# Design review: a three-helix minibinder against a four helix bundle protein

The target is a four helix bundle protein from a Saprospiraceae bacterium, and the sequence shown may be only one of its domains. The binder is a minibinder of 67 residues. All structures here are models, and each effect comes from comparing how a structure prediction model scores the interfaces of two designs; nothing has been measured, and whether any of these designs binds is unknown.

Target sequence: MTLESVNENPVLRHTFEFALLVDAYTAHLYELRRYDLARQLFRSGTSIGANVFEAQHPESRQDFVHKMKIAAKEAAETNFWLLICQHRPGYPPCDHLIAKLDEINRLLSAIISSSKKAKPD

Starting design: EKFTKEEMEEELEELLKELEEVQKNSGFSPKDVEKAKKVAERKFKNGEYSELMNYIWQRRGVIEIAQ

Structure prediction before any mutation:
């Protein structure tokens, strides 16, 4: 997997870019000695893209949808951590992460919905 | 084994049709549509079937959002 192939796929690109933003943001949280929050946000925020990358070689439509749903679950957890960061004074600004995550949630929802539109058996 | 050539050819043809319809109806750049077609056709020609299916399913999500 190369950066060129990541850029060819919108979901891969968005989730990879988000993971890099999360990495940078959690480094700031580490400096604030918010170790538990930084670790939780880092894990959930980077797991979104990790699950999308794992879906590159799906065994079936059901396998693909399952991995997209896991990514969506991680996105929901990440949103919770970011809301905490947004609500607390003195934390670095995270509105740009929340906005990017919203775009990712819209993509994941559309992919899951359109993938489930397969002909009923 | 998981994705047969016949299945993948059918899925590819469906994506190509969806891209043509989006180009006519939504105003997607002809250049972007052509690039997407080339990526999908390359994966099919190279026998990269699981990667092609992933690409198709993700492209359908992008098409859904644009509409």
């Amino acid at each position: 997997m190369t950066l060129e192939s990541v850029n060819e796929n919108p979901v891969l690109r968005h989730t990879f870019e988000f993971a890099l933003l999360v990495d940078a943001y959690t480094a700031h949280l580490y400096e604030l000695r918010r170790y538990d929050l930084a670790r939780q946000l880092f894990r959930s925020g980077t797991s979104i893209g990790a699950n999308v990358f794992e879906a590159q070689h799906p065994e079936s439509r059901q396998d693909f949808v399952h991995k997209m749903k896991i990514a969506a679950k991680e996105a929901a957890e990440t949103n919770f951590w970011l809301l905490i960061c947004q609500h607390r004074p003195g934390y670095p600004p995270c509105d740009h992460l929340i906005a990017k995550l919203d775009e990712i949630n819209r993509l994941l929802s559309a992919i899951i919905s359109s993938s489930k539109k397969a002909k009923p058996d | 084994e998981k994705f047969t050539k016949e299945e993948m050819e059918e899925e590819l043809e469906e994506l190509l049709k969806e891209l043509e319809e989006v180009q006519k109806n939504s105003g997607f750049s002809p250049k972007d549509v052509e690039k997407a077609k080339k990526v999908a056709e390359r994966k099919f020609k190279n026998g990269e079937y699981s990667e092609l299916m992933n690409y198709i399913w993700q492209r359908r999500g992008v098409i859904e959002i644009a509409q």

The binder's third helix supplies most of the starting interface. At its early end, Ser50 hydrogen-bonds to target His57, Glu51 rests against the same histidine, and Asn54 hydrogen-bonds to target Gln56. In the middle, Trp57 sits against target Pro58, Arg61 and Phe64, while Gln58 hydrogen-bonds to target Asn9 and also meets Val11, Phe64 and Ile111. Further on, Val62 covers target Pro10, Glu64 lies against Ala110, and Ile65 reaches Arg106, Leu107 and Ala110.

The rest of the binder adds a rim. On helix 2, Arg42 forms a salt bridge with target Glu8, which Val39 also contacts. Near the N-terminus, Lys2 and Phe3 meet target Glu59 and Ser60. In each trial below, the comparison is with the reference, meaning the best design so far.

## Trial 1: E51Q

Glu51 sits near the start of binder helix 3, with its side chain against target His57. The substitution E51Q keeps nearly the same size and shape but removes the negative charge.

The change is predicted to be tolerated, with affinity about level with the reference, which stays as it is. Gln51 still rests against His57. The likely reason is that the contact depends more on the side chain's size, which is kept, than on its charge.

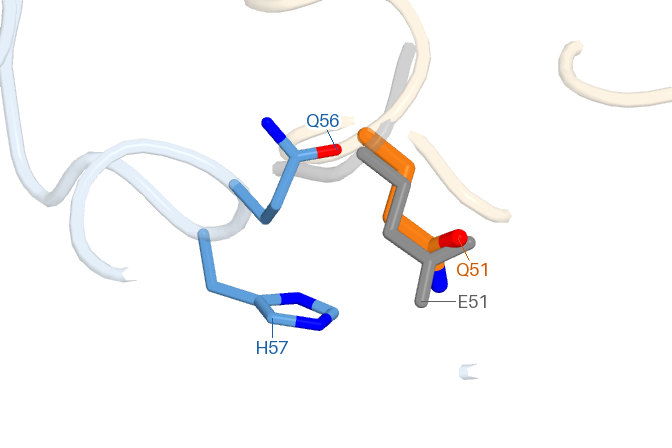
Close-up of E51Q beside target Gln56 and His57, with the old side chain in gray, the new one in orange and the target's residues in blue. Throughout, dashed lines are the polar contacts of just the one model drawn; the text counts only contacts that most of the models share.

## Trial 2: G61L

Gly61 lies on the late part of helix 3, where it only grazes target Ala110, Ile111 and Ser114. The substitution G61L puts a large, greasy side chain where there was none.

Predicted affinity is lower, and the reference is kept. The model does not settle on a reliable placement for the new interface, so no contacts can be read for Leu61. A plausible inference is that the helices approach too closely here to admit a side chain of this size.

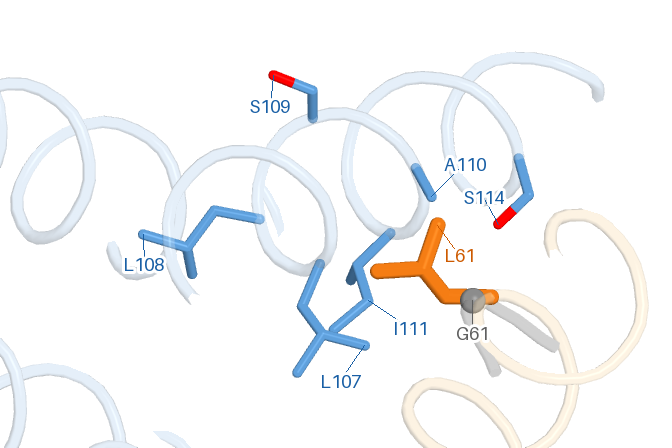
Close-up of G61L, laid onto the earlier design's pose, near target Leu107, Ala110, Ile111 and Ser114.

## Trial 3: I65V

Ile65, near the end of helix 3, touches target Arg106, Leu107 and Ala110. The substitution I65V shortens the side chain by one carbon and leaves it nonpolar.

The complex is predicted to be about as stable as before, so the reference does not change. Val65 keeps its contact with Leu107 but no longer makes those with Arg106 and Ala110. The retained nonpolar contact with Leu107 may be enough to hold this edge of the interface.

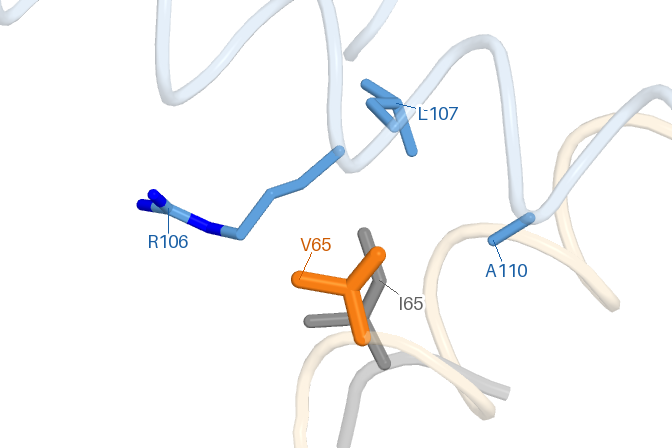
Close-up of I65V with target Arg106, Leu107 and Ala110.

## Trial 4: I65L

The same isoleucine, with the same three target neighbors, is now replaced by its isomer. The substitution I65L preserves size and greasiness and changes only the branching.

This too is predicted to be tolerated, with no clear gain or loss, and Ile65 remains in the reference. Leu65 meets Arg106 and Leu107 but not Ala110, while binder Tyr55 picks up a contact with target Asn9. Similar size and the same nonpolar character probably explain the small effect.

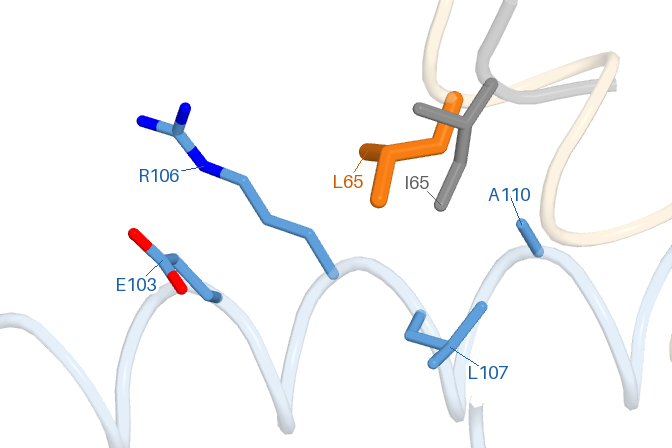
Close-up of I65L with target Glu103, Arg106, Leu107 and Ala110.

## Trial 5: N54A

Asn54 is on the face of helix 3 that looks toward the target's loop, where it hydrogen-bonds to Gln56 and lies against it. The substitution N54A gives up that hydrogen bond and leaves a small, nonpolar methyl group.

The substitution is predicted to stabilize the complex by a large margin, and N54A is carried forward in the new reference. Ala54 now touches target Gln56, Pro58 and Phe64. Around it, binder Tyr55 gains contact with Asn9, and Gln58 gains a hydrogen bond to Gln56 and contact with Met68 while losing its packing against Asn9. It seems likely that a small nonpolar group suits the surface of Pro58 and Phe64 better than a polar amide does.

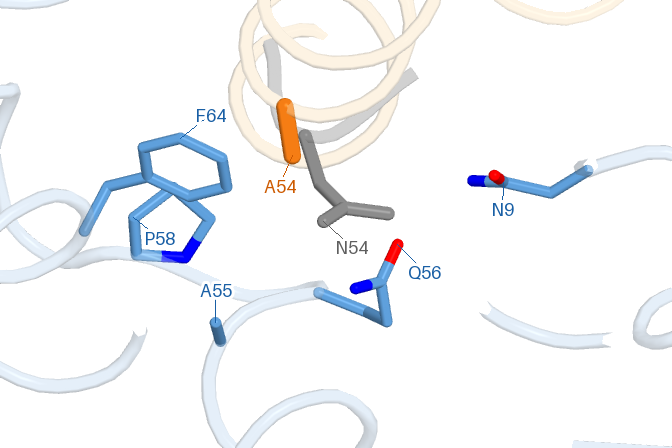
Close-up of N54A with target Asn9, Ala55, Gln56, Pro58 and Phe64.

## Trial 6: G61S

Gly61 again lies close to target Ala110, Ile111 and Ser114 without substantial contact. The substitution G61S adds a short side chain ending in a hydroxyl group.

The change is predicted to be strongly damaging, and glycine stays in the reference. Ser61 does make contact with Ala110 and Ile111, so more contact does not mean a better complex here. One possible reason is that a polar hydroxyl is poorly suited to a tight spot against two nonpolar residues.

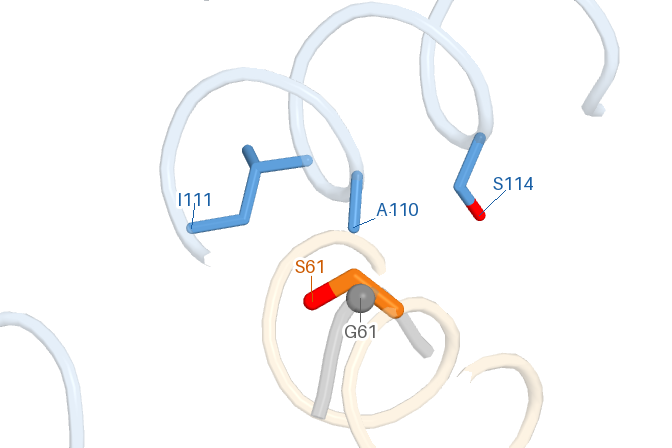
Close-up of G61S with target Ala110, Ile111 and Ser114.

## Trial 7: S50A/Q58D

Two residues of helix 3 change together. In the current reference, Ser50 only skims target Gln56, His57 and Pro58, while Gln58 hydrogen-bonds to Asn9 and Gln56 and lies against Val11, Phe64, Met68 and Ile111. S50A removes a hydroxyl group; Q58D shortens the side chain and gives it a negative charge.

Predicted affinity is higher, and both substitutions enter the reference. Ala50 remains a marginal neighbor of Gln56 and Pro58. Asp58 keeps both hydrogen bonds and touches Asn9, Val11 and Phe64, but gives up Met68 and Ile111. Elsewhere, binder Phe3 gains contacts with target Pro58 and Glu59. The shorter, charged Asp58 may suit its polar partners Asn9 and Gln56, but the pair was tried only together, so neither change can be credited alone.

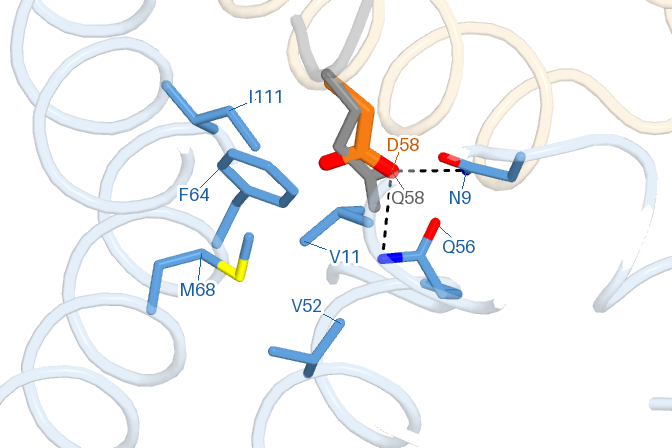
Close-up of Q58D with target Asn9, Val11, Gln56, Phe64, Met68 and Ile111.

## Trial 8: R59M

Arg59, next along helix 3, has only a glancing contact with target Pro10. The substitution R59M replaces a long, positively charged side chain with a flexible, uncharged one.

The substitution is predicted to be advantageous, and Met59 becomes part of the reference. Its contact with Pro10 is as slight as before, so the contacts do not account for the gain. A cautious inference is that an uncharged, nonpolar side chain is more at ease beside proline than a charged one.

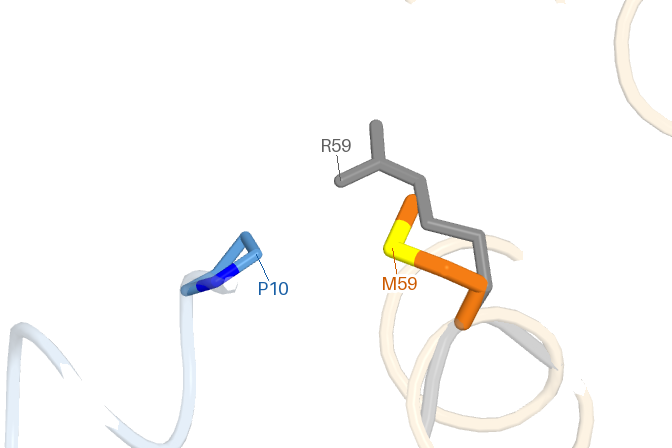
Close-up of R59M with target Pro10.

## Trial 9: G61A

Position 61 comes up again in the updated reference, where Gly61 lies lightly against target Leu107, Ala110, Ile111 and Ser114. The substitution G61A adds a single methyl group.

Predicted affinity is essentially unchanged, and glycine is retained. Ala61 contacts Ala110 and Ile111, and Met59 now reaches Pro10 more fully. In exchange, Asp58 loses contact with Phe64, and Glu64 loses both its contact with Ala110 and its hydrogen bond to Ser114. These gains and losses may roughly cancel, with the methyl group small enough to be accommodated.

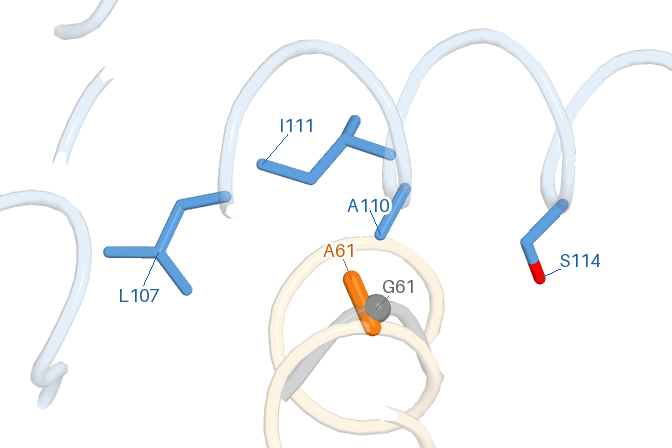
Close-up of G61A with target Leu107, Ala110, Ile111 and Ser114.

## Trial 10: G61L

The substitution G61L returns, this time in the updated reference. Gly61 has the same light contacts with target Leu107, Ala110, Ile111 and Ser114 as in the previous trial.

The leucine is predicted to destabilize the complex severely, and the reference keeps its glycine. Leu61 now has a readable position against Ala110 and Ile111, and Met59 touches Pro10. However, binder Phe3 loses its contacts with target Pro58, Glu59 and Ser60 at the other end of the interface. The leucine's bulk probably pushes the binder out of its preferred fit.

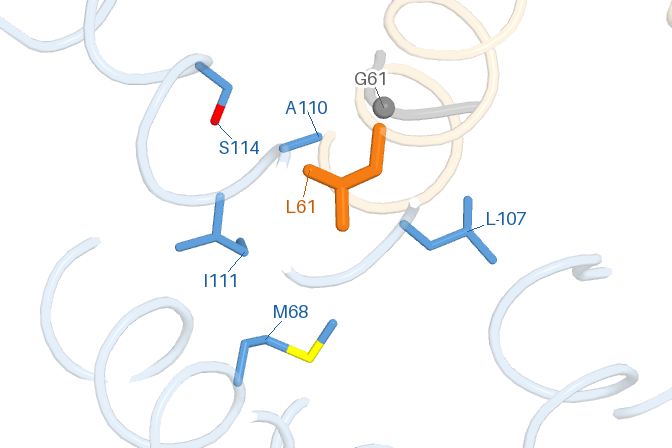
Close-up of G61L with target Met68, Leu107, Ala110, Ile111 and Ser114.

## Trial 11: M8S

Met8 is on binder helix 1 and has no lasting contact with the target. The substitution M8S exchanges a long nonpolar side chain for a short polar one.

The effect is predicted to be neutral, and Met8 stays. Ser8 does not reach the target either, although Met59 gains contact with Pro10. With no direct role at the interface before or after, little effect on binding is unsurprising.

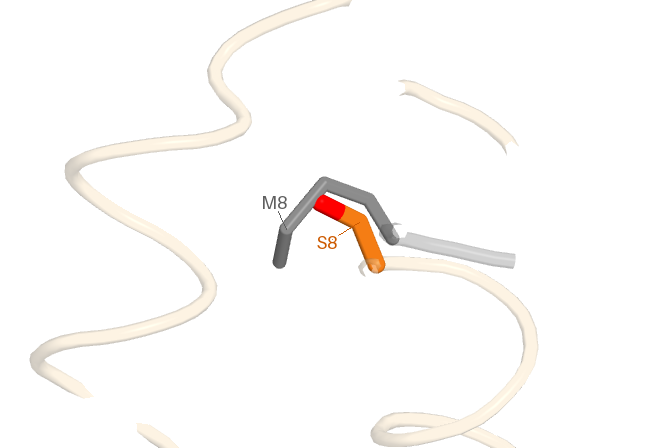
Close-up of M8S, with no target residue close enough to be drawn.

## Trial 12: E64Q

Glu64, near the end of helix 3, lies against target Ala110 and hydrogen-bonds to Ser114. The substitution E64Q removes its charge and keeps its length.

The complex is predicted to hold about as well as the reference, which does not change. Gln64 stays against Ala110, but the hydrogen bond to Ser114 is gone. Since the size is nearly the same, the surviving contact with Ala110 may offset that loss.

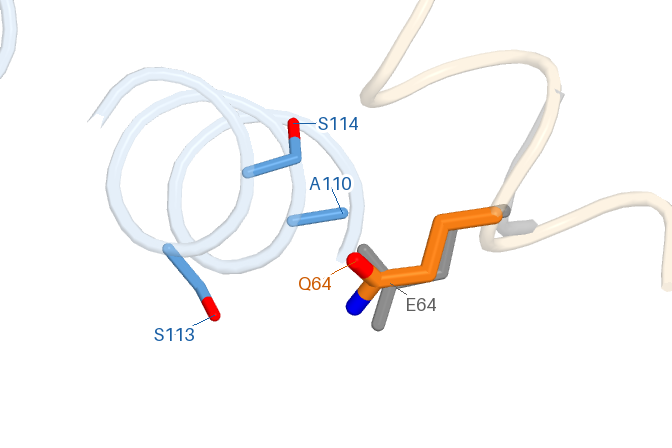
Close-up of E64Q with target Ala110, Ser113 and Ser114.

## Trial 13: E64D

Glu64 is tested again, with the same contact to Ala110 and hydrogen bond to Ser114. The substitution E64D keeps the negative charge but makes the side chain shorter.

Predicted affinity neither rises nor falls appreciably, so Glu64 is kept. Asp64 only skims Ala110 and Ser114, as expected for a shorter side chain, while Met59 gains contact with Pro10. Neither the length nor the charge of Glu64 appears critical on its own.

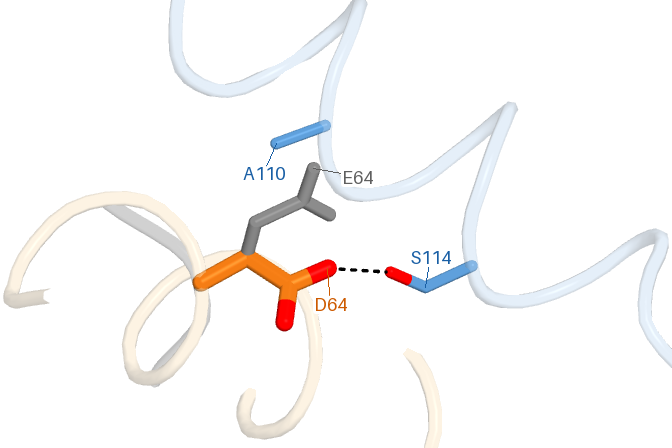
Close-up of E64D with target Ala110 and Ser114.

## Trial 14: F28M

Phe28 lies in a binder loop, away from any lasting contact with the target. The substitution F28M trades an aromatic ring for a flexible nonpolar chain.

Predicted affinity is higher, and F28M joins the reference. Met28 makes no lasting contact with the target either, so the interface offers no explanation. An indirect effect through the binder's own fold is possible, but the contacts do not show one.

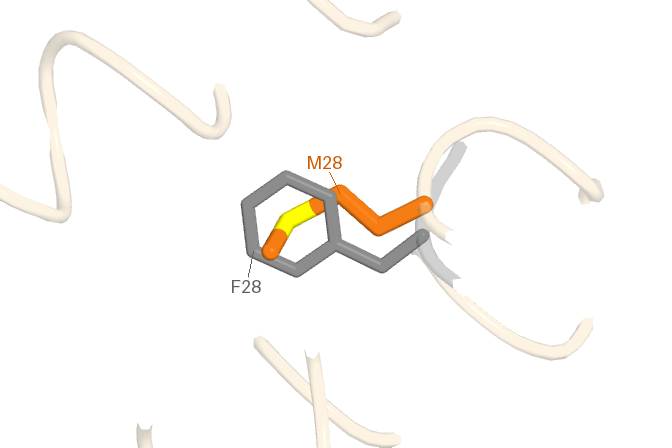
Close-up of F28M, with no target residue close enough to be drawn.

## Trial 15: E51Q/I65L

Two substitutions seen earlier are now combined. Glu51 hydrogen-bonds to target His57 and lies against it, and Ile65 touches Arg106, Leu107 and Ala110. E51Q neutralizes a charge, while I65L changes only the branching.

Together they are predicted to be tolerated, with no meaningful shift from the reference, which is left alone. Gln51 keeps its contact with His57 but not the hydrogen bond, and Leu65 retains all three of its neighbors. The preserved size of both side chains is a likely reason.

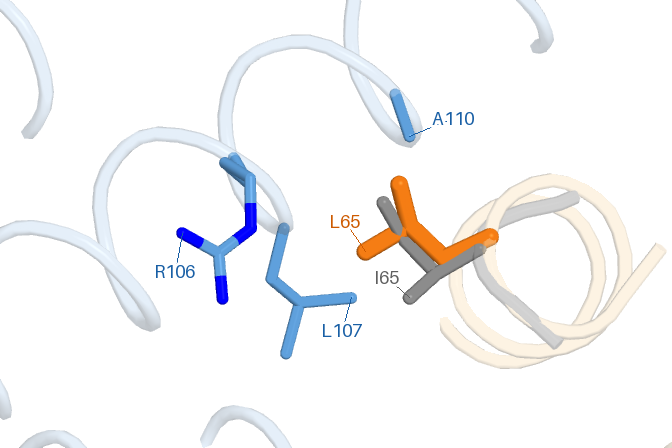
Close-up of I65L with target Arg106, Leu107 and Ala110.

## Trial 16: K35L/I65L

Lys35, on helix 2, uses its side chain to hydrogen-bond to the backbone of target Asn7. It also lies against Glu8 and places its positive charge near that of target Arg13. K35L removes the charge, and I65L is made alongside it, starting from the same three contacts as before.

The pair is predicted to leave affinity about where it was, and neither substitution is adopted. Leu35 still touches Glu8 but loses the hydrogen bond to Asn7, and Leu65 keeps Arg106, Leu107 and Ala110. Relief from the like charge of Arg13 may compensate for the lost hydrogen bond, though the pairing prevents a firm reading of either change.

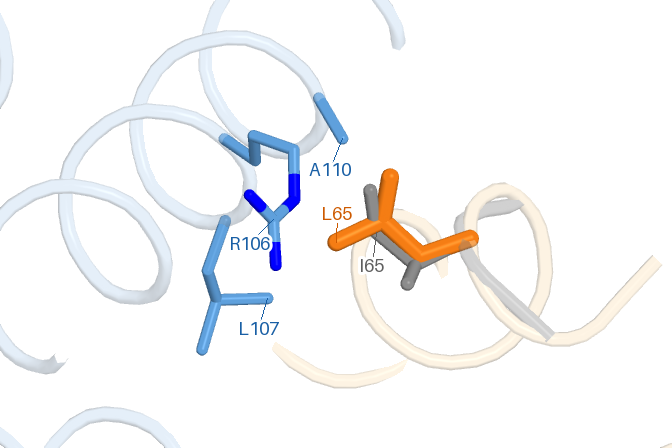
Close-up of I65L with target Arg106, Leu107 and Ala110.

## Trial 17: A54M

Ala54 fits against target Gln56, Pro58 and Phe64. The substitution A54M keeps the position nonpolar but makes the side chain much longer.

This is predicted to be severely damaging, and Ala54 remains. Met54 touches Gln56 and Pro58 but not Phe64. Binder Phe3 loses contact with Pro58 and Glu59, and Lys35 loses contact with Glu8. The most likely problem is size: the longer side chain appears to disturb the fit well beyond its own position.

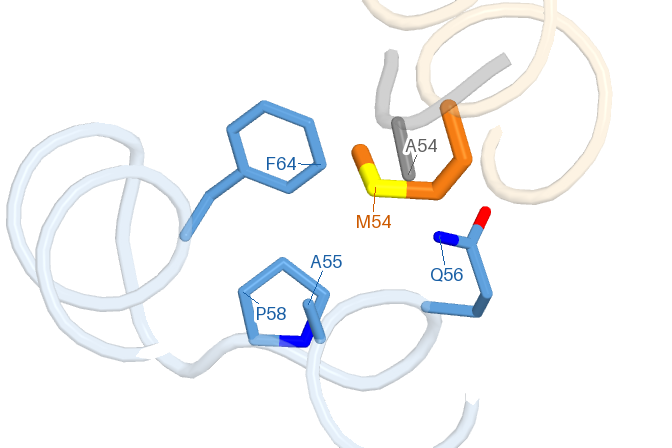
Close-up of A54M with target Ala55, Gln56, Pro58 and Phe64.

## The best design and what this target wants

The best design is the reference from trial 14, which carries N54A, S50A, Q58D, R59M and F28M. Its predicted affinity is far higher than that of the starting design.

Best design: EKFTKEEMEEELEELLKELEEVQKNSGMSPKDVEKAKKVAERKFKNGEYAELMAYIWDMRGVIEIAQ

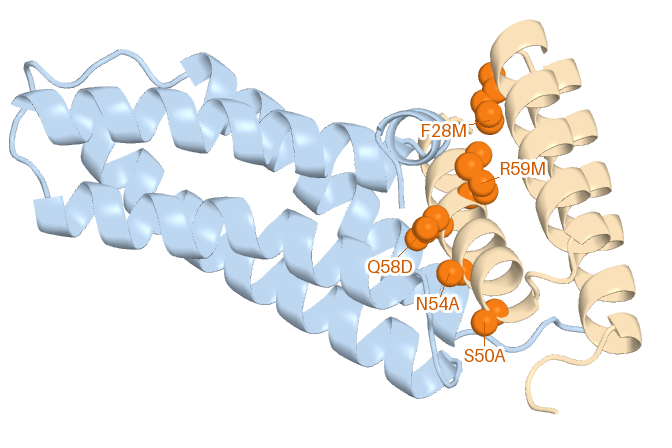
The whole final complex, with the target in pale blue, the binder in pale orange and the side chains that differ from the start as orange spheres.

The predictions favor a binder whose third helix lies closely along the target, with side chains sized to the space available. Position 54 gives the clearest lesson. Facing target Gln56, Pro58 and Phe64, it favors small, nonpolar alanine over polar asparagine and over bulky methionine.

Position 61, beside target Ala110 and Ile111, is best left as glycine. Alanine is tolerated, but serine and leucine are predicted to be damaging, even when they add contacts. Extra contact is therefore a poor guide where the surfaces are already close.

Position 58 appears to suit a short polar side chain that can hydrogen-bond to target Asn9 and Gln56. Aspartate does this in the best design, but it arrived with S50A, so its own share of the gain is unknown. At position 59, beside Pro10, uncharged methionine is favored over arginine, though the contacts barely explain why.

Other positions are more forgiving. Position 65 needs a nonpolar side chain to meet target Leu107, and isoleucine, valine and leucine all serve about equally. Position 51 accepts glutamate or glutamine against His57, and position 64 accepts glutamate, glutamine or aspartate near Ala110. Leucine at position 35 is tolerated, but only as tested together with I65L.

Several contacts in the best design were never tested by substitution, so their importance is inferred from the model alone. Trp57 meets Pro58, Arg61, Phe64 and Ser115; Val62 covers Pro10; Phe3 touches Pro58, Glu59 and Ser60. Arg42 and Glu14 form salt bridges with target Glu8 and Lys119. Keeping these is a sensible default.

Finally, residues away from the interface can still matter: F28M is predicted to help without touching the target, whereas M8S changes little. What the predictions most clearly advise against is bulk at positions 54 and 61, and a polar side chain at either.